# Side-chain changes in a minibinder against an Azospirillum GyrI-like protein

The starting design was a helical minibinder of 94 residues, set against a GyrI-like domain-containing protein from Azospirillum.

Target sequence: MPDVVLRDLPALRLTGFQHRGPYQQIGATFDRLMAWAGEHGLVGPQTRCFGVYYDNPRVVAPESLRAFAGLSLDSSAVPDGGAVTVDLPAGRHAVLTHKGPYAGLQATYLWFYDTWIPQSGEKPDPERPSYEEYLNNPRDLPPEEWLTHIAAPLR

Starting design: DEELRRWERELRRVIRSEGTEEDKRRWYRRLRRRMERRYRRRRRDDDDDDDDDDDYGGLALFMLLFQLMQAFARFLQTGNATPLFRVLRRLFRQ

In silico complex, binder last:
Amino acid sequence: MPDVVLRDLPALRLTGFQHRGPYQQIGATFDRLMAWAGEHGLVGPQTRCFGVYYDNPRVVAPESLRAFAGLSLDSSAVPDGGAVTVDLPAGRHAVLTHKGPYAGLQATYLWFYDTWIPQSGEKPDPERPSYEEYLNNPRDLPPEEWLTHIAAPLR
Amino acid sequence: DEELRRWERELRRVIRSEGTEEDKRRWYRRLRRRMERRYRRRRRDDDDDDDDDDDYGGLALFMLLFQLMQAFARFLQTGNATPLFRVLRRLFRQ
């Protein structure tokens, strides 16, 4: 079970591509993002990689799910290719570190919303999206050691 | 892997030759495109139901490509190729 830490997180500006459809297919949108960023030479040593998830897949049909695959870039200029900028507002979040393969993320979210939230006295904020930061692992670690930061908005 | 050793030899050659930034960028672009083709082939052929590592349709491999881009940016910025050799080995172990 991940530890949950309450944080006031700063606003984020991300550049990338919108995703419509099952969240399990977001890899195709990340493929587009990486091709675009590679073609334009946009990735530096400090660039961060995020997935933003606007809808609850338990209540929204898979074909209607909305997400965004994006990078934190140093420049405000957006090269051609269909990439757009989104702004994530600052605010209060539950921050979780998911350790393990990406396939395990669903179980982490189920635990958080079905177990931790009801026991915590906290309320999710439906006006802001959840987002994930996918961390680089500088060591050759197995998938069980991969880290993903989850930021879940709270009222 | 014979392909990995070829890419490593070419990288060492670019480092030693005092090659221009363009020589380094050409090596990098060739590798990136090779890995993108390899990834696209895997995604189209992915009918294996026992692979739980990649729930987001290949995100793990894309994070390795992202690491390649970052390691190359660091190499251009600092001359330090050690992270780039590490990522190269990871790409061919996948």
């Amino acid at each position: 079970m991940p530890d949950v830490v309450l944080r006031d997180l700063p606003a984020l500006r991300l550049t990338g591509f919108q995703h419509r459809g099952p969240y399990q297919q977001i890899g195709a949108t990340f493929d587009r993002l990486m091709a675009w960023a590679g073609e334009h030479g946009l990735v530096g040593p400090q660039t961060r990689c995020f997935g933003v998830y606007y809808d609850n897949p338990r209540v929204v049909a898979p074909e209607s799910l909305r997400a965004f695959a994006g990078l934190s870039l140093d420049s405000s200029a957006v090269p051609d290719g269909g990439a757009v900028t989104v702004d994530l507002p600052a605010g209060r979040h539950a921050v979780l570190t998911h350790k393990g393969p990406y396939a395990g993320l669903q179980a982490t979210y189920l635990w958080f919303y079905d177990t931790w939230i009801p026991q915590s006295g906290e309320k999710p904020d439906p006006e802001r999206p959840s987002y994930e930061e996918y961390l680089n692992n500088p060591r050759d670690l197995p998938p069980e050691e991969w880290l993903t930061h989850i930021a879940a908005p709270l009222r | 892997d014979e392909e990995l050793r070829r890419w490593e030899r070419e990288l060492r050659r670019v480092i030693r030759s005092e090659g221009t930034e363009e020589d380094k960028r050409r090596w990098y672009r060739r590798l990136r495109r090779r890995m993108e083709r390899r990834y696209r082939r895997r995604r189209r052929d992915d009918d294996d139901d026992d692979d739980d590592d990649d729930d987001y349709g290949g995100l793990a491999l894309f994070m390795l490509l992202f690491q390649l881009m970052q390691a190359f940016a660091r190499f251009l910025q600092t001359g330090n190729a050690t992270p780039l050799f590490r990522v190269l080995r990871r790409l061919f172990r996948q």

Binder helix 3 lay across a largely nonpolar target surface that included F30, M34, V43, P45, Y102 and Y134. Helices 2 and 4 formed salt bridges with target D31 and D140, respectively. All structures and outcomes described here were computed rather than measured in an assay.

## 1. A60E + F66V

Binder A60 touched target Y102 and W146, while binder F66 lay against M34, V43, T47, C49 and L71. The mutant scored below the starting design. E60 kept alanine's partners, but V66 reached only M34 and C49. A charge beside aromatic rings or valine's short, branched shape may have been responsible.

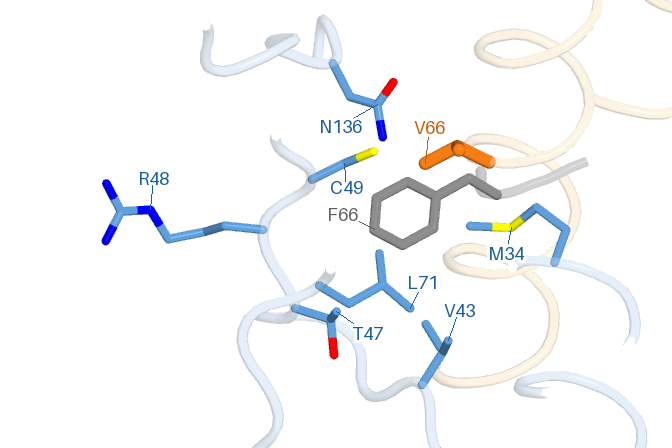
F66V near target M34, V43 and C49, with the old side chain gray, the new one orange and target residues blue. Each close-up shows one of several predicted models, with close polar atoms joined by dashes; only those that persist from model to model count as bonds in the text.

## 2. A60L

Leucine alone replaced the alanine facing target Y102 and W146. This scored below the starting design. L60 touched only W146, and binder Y56 lost target I26, G27 and L105. As with glutamate, a larger side chain may have fitted poorly here.

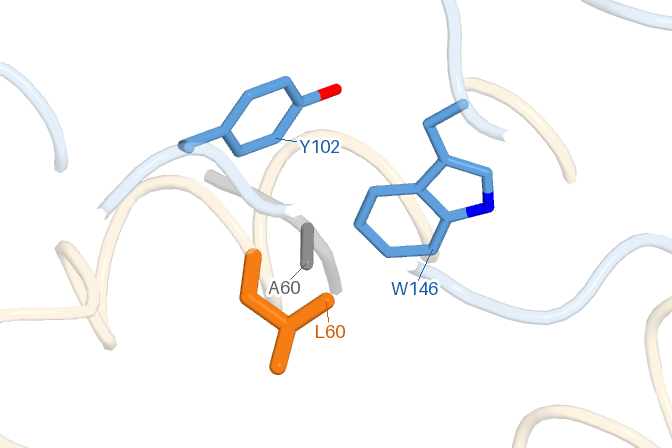
A60L beside target Y102 and W146.

## 3. F66Y + R90N

Binder F66 occupied the patch around target V43 and C49; binder R90 formed a salt bridge with D140 and hydrogen bonds to the N137 and R139 backbone. The pair scored far below the starting design, and the binder could not be placed reliably. Burying a hydroxyl and removing a salt bridge were both plausible costs.

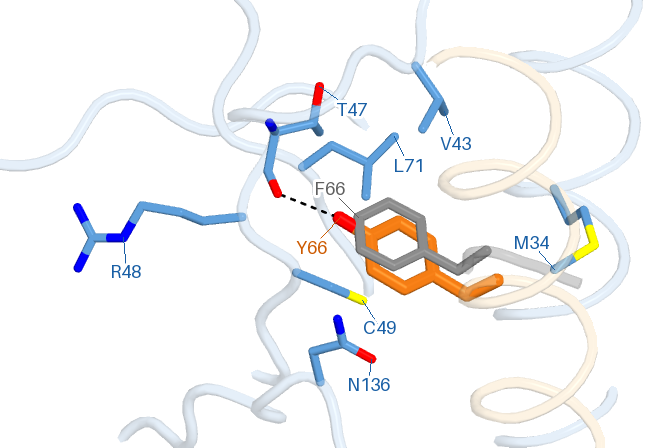
F66Y among target M34, V43, C49 and L71.

## 4. M69I + R74W

Binder M69 rested on target M34, G38 and V43, and binder R74 on P45. Their replacement scored far below the starting design. No dependable arrangement emerged, so contacts could not explain the result, although isoleucine's branching may have suited position 69 poorly.

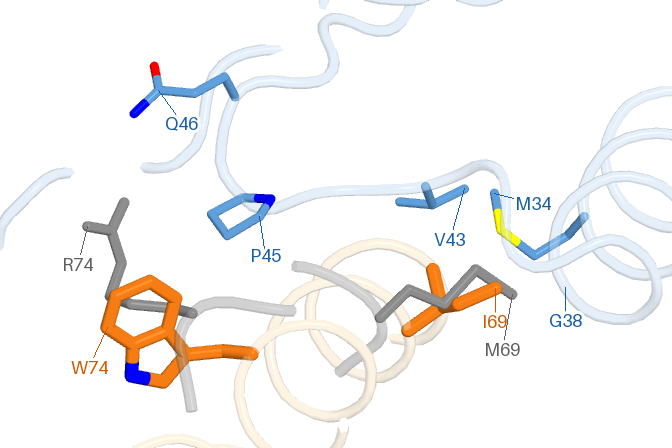
M69I and R74W with target M34, G38, V43 and P45.

## 5. R32F + F66L

Binder R32 only grazed target A35, whereas F66 spanned the patch around target C49. This mutant scored above the starting design and became the running best. F32 settled against target G38, L66 retained V43, and binder F62 gained target L33.

Glycine leaves backbone exposed for a ring to cover, and leucine may have let neighboring side chains repack, but neither mutation was tested alone. Binder Y56 lost the same contacts as in mutants 1 and 2, so that loss alone seemed not to decide the outcome.

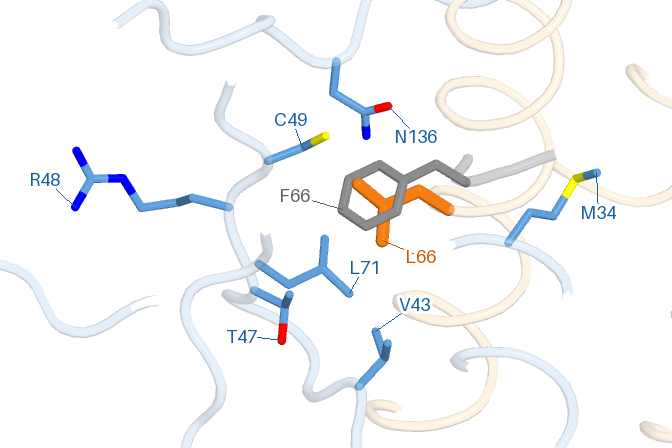
F66L among target M34, V43, C49 and L71.

## 6. R25M

Binder R25, in helix 2, had no persistent target contact. Methionine scored level with the running best and was not kept. It reached target H40, apparently too peripheral a contact to matter.

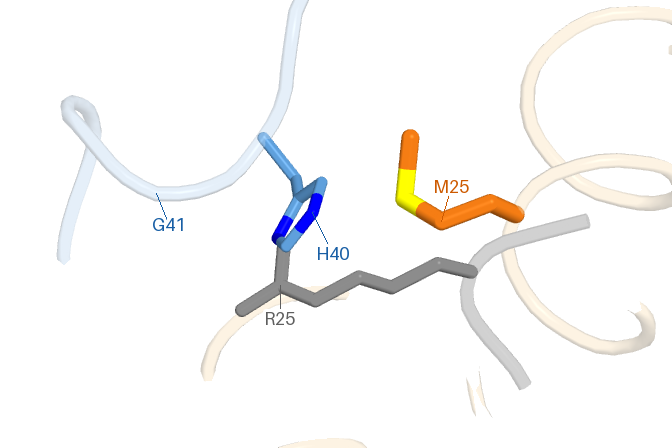
R25M near target H40 and G41.

## 7. Y56N + M63Q

Binder Y56 contacted target Q24, Y102 and A103, while binder M63 met C49 and Y134. The mutant scored far below the running best. N56 merely brushed Y102 and A103, and Q63 left methionine's partners to hydrogen-bond with Y102. The polar amides probably could not replace the lost packing, though their separate effects were unresolved.

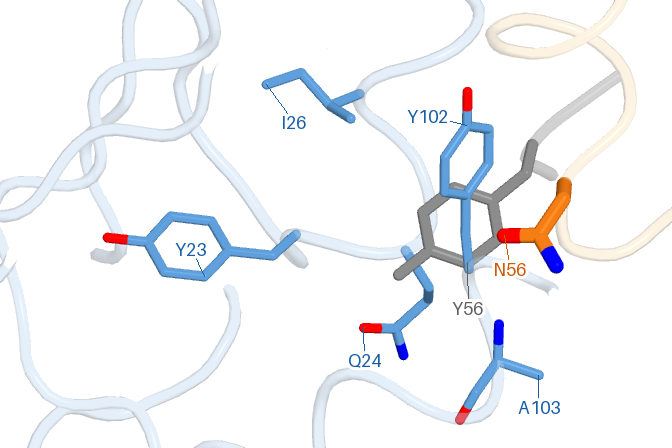
Y56N near target Q24, Y102 and A103.

## 8. E36A + Q94K

Binder E36 leaned on target M34, and the binder's terminal Q94 on target R139. Changing both scored about the same as the running best, which stood. Neither new residue held a steady contact, while binder F32 gained M34, suggesting that the old contacts were dispensable or compensated.

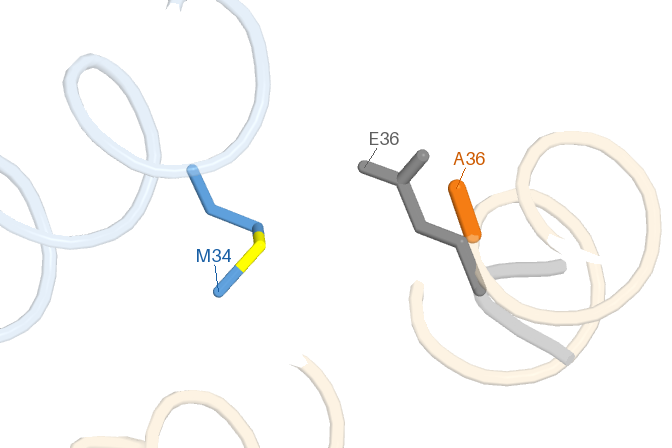
E36A beside target M34.

## 9. D53L + A73M

Binder D53 lay in a loop without a steady partner, and A73 sat against target G44 and P45. This combination scored below the running best. L53 remained free and M73 kept alanine's partners, but binder D54 and D55 lost target Q24. Either an altered loop or crowding at position 73 could have accounted for the decline.

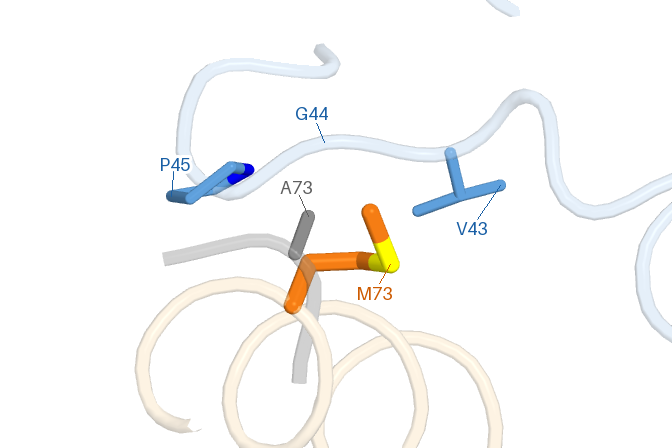
A73M against target V43, G44 and P45.

## 10. M69L

In the running best, binder M69 touched target A37 and V43. Leucine scored below that design. It kept both partners, yet the binder lost contacts with target Q24 and N136. Consistent with the isoleucine mutant, this site seemed to prefer methionine's flexible, unbranched chain.

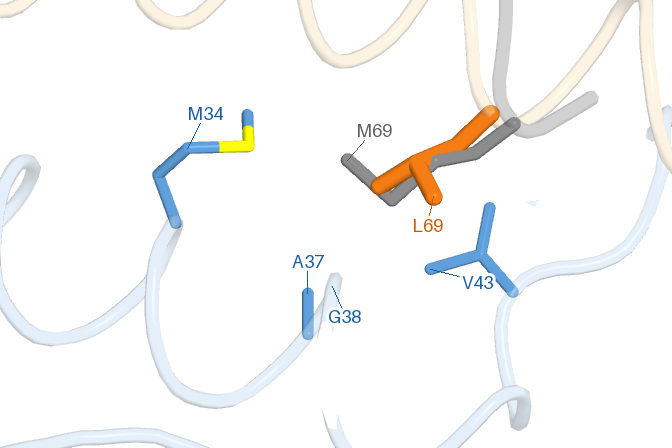
M69L near target M34, A37 and V43.

## 11. Y56E + Q77E

Binder Y56 lay against target Q24, Y102 and A103, and binder Q77 against P45. The mutant scored on a par with the running best and was set aside. E56 touched Y102 and hydrogen-bonded to the Y102 and A103 backbone; E77 stayed on P45. Those bonds may have compensated for the ring. Tyrosine thus appeared replaceable, which cast some suspicion on M63Q in mutant 7.

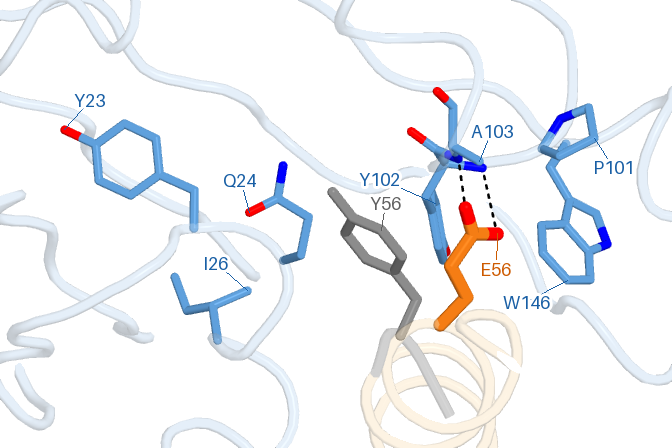
Y56E near target Q24, Y102 and A103.

## 12. R40L + L65F

Binder R40 skimmed target D31 and M34, and binder L65 already touched M34. Scoring above the running best, the pair was carried forward. L40 rested against D31 and M34, while F65 stayed on M34. Fuller nonpolar cover of this methionine was a likely reason, since aromatic rings pair well with its sulfur, but neither mutation could be credited separately.

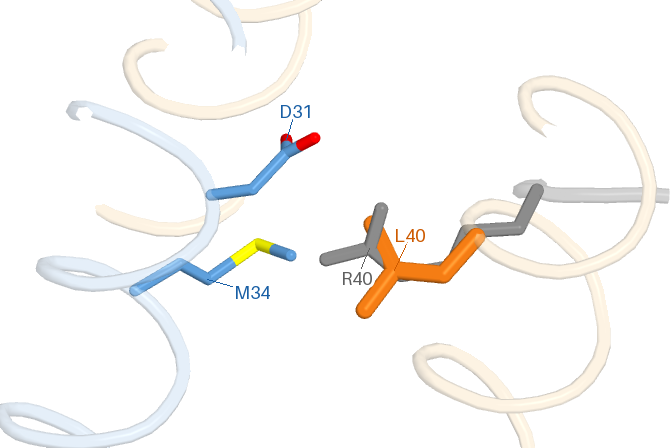
R40L beside target D31 and M34.

## 13. E36R

Binder E36 now made only glancing contact with target M34 and A35. Arginine scored above the running best and was retained. R36 lay against both residues, binder Y28 hydrogen-bonded to the target G38 backbone, and binder R33 formed a salt bridge with target E39, although binder L40 lost M34.

Removing the acid in mutant 8 had brought no gain. Arginine's long chain, or its positive charge near an acidic target helix, therefore probably contributed.

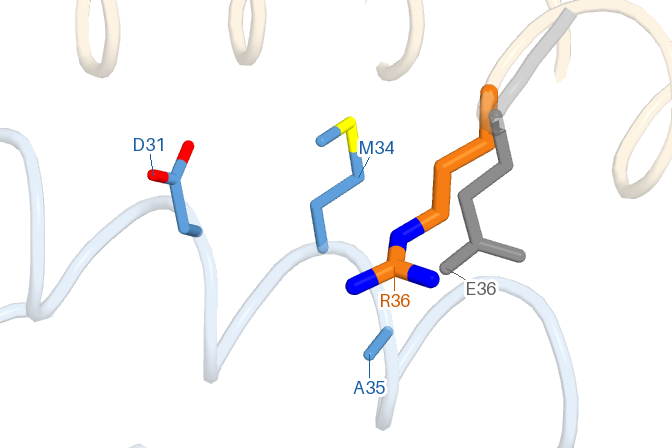
E36R with target D31, M34 and A35.

## 14. G58R

Binder G58 was just within reach of target G27, F30 and D31. The mutant scored level with the running best and was not adopted. R58 met G27 and formed a salt bridge with D31, but binder Y39 and R93 lost target R139, perhaps offsetting the gain.

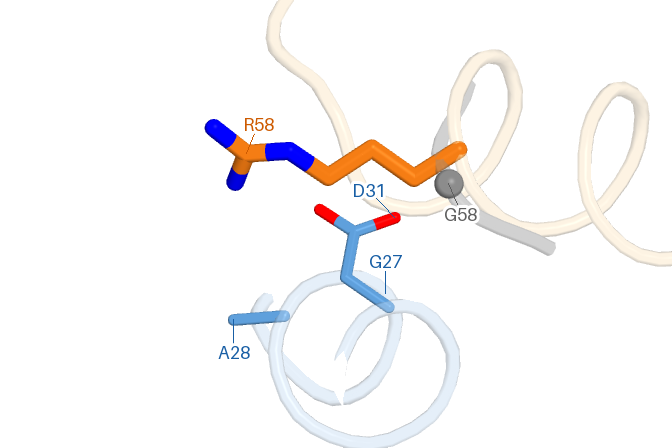
G58R near target G27, A28 and D31.

## 15. D49G

Binder D49 belonged to the acidic loop and had no lasting target partner. Glycine scored about the same, leaving the running best unchanged. It found no partner either, as expected for a position away from the interface.

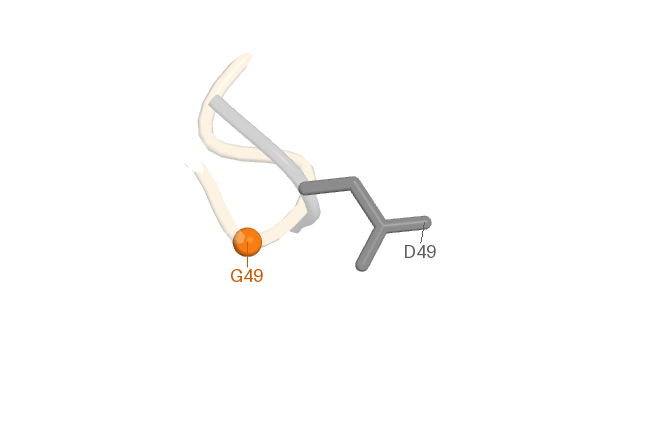
D49G, with no target residue close enough to draw.

## 16. F62L + R74F

Binder F62 nestled among target F30, L33, M34, C49 and L71, and binder R74 touched P45. The pair scored alongside the running best and was not kept. L62 retained all those partners except L71, and F74 remained on P45. Leucine apparently supplied enough nonpolar surface, while the ring at 74 found no new partner.

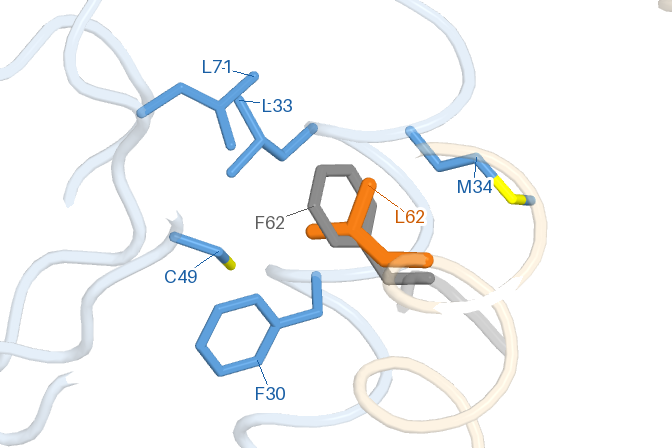
F62L among target F30, L33, M34, C49 and L71.

## The final design and what the predictions favored

The overall best was mutant 13, carrying R32F + E36R + R40L + L65F + F66L. It scored far above the starting design, with a confidently predicted interface.

Final design: DEELRRWERELRRVIRSEGTEEDKRRWYRRLFRRMRRRYLRRRRDDDDDDDDDDDYGGLALFMLFLQLMQAFARFLQTGNATPLFRVLRRLFRQ

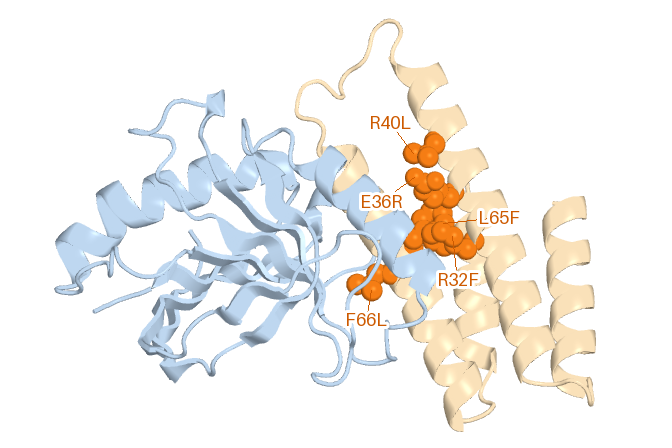
The final complex, with the target pale blue, the binder pale orange and side chains that differ from the start as orange spheres.

The predictions favored a nonpolar face on binder helix 3: L59, F62 and M63 over target F30, C49 and Y134, F65 on target M34, and L66 and M69 on target V43. Helix 2 did best with F32 over target G38, leucine at 40, and arginines at 33, 36 and 43 along the target helix bearing D31 and E39. Binder R90 and R93 paired with target D140. Within paired mutations, position 56 tolerated glutamate and position 62 leucine.

The predictions disfavored enlarging binder A60 or branching the side chain at 69. They also argued against polar substitutions at 63 and 66, valine at 66, bulk at 73 and loss of R90, though each of these cautions rested on a double mutant.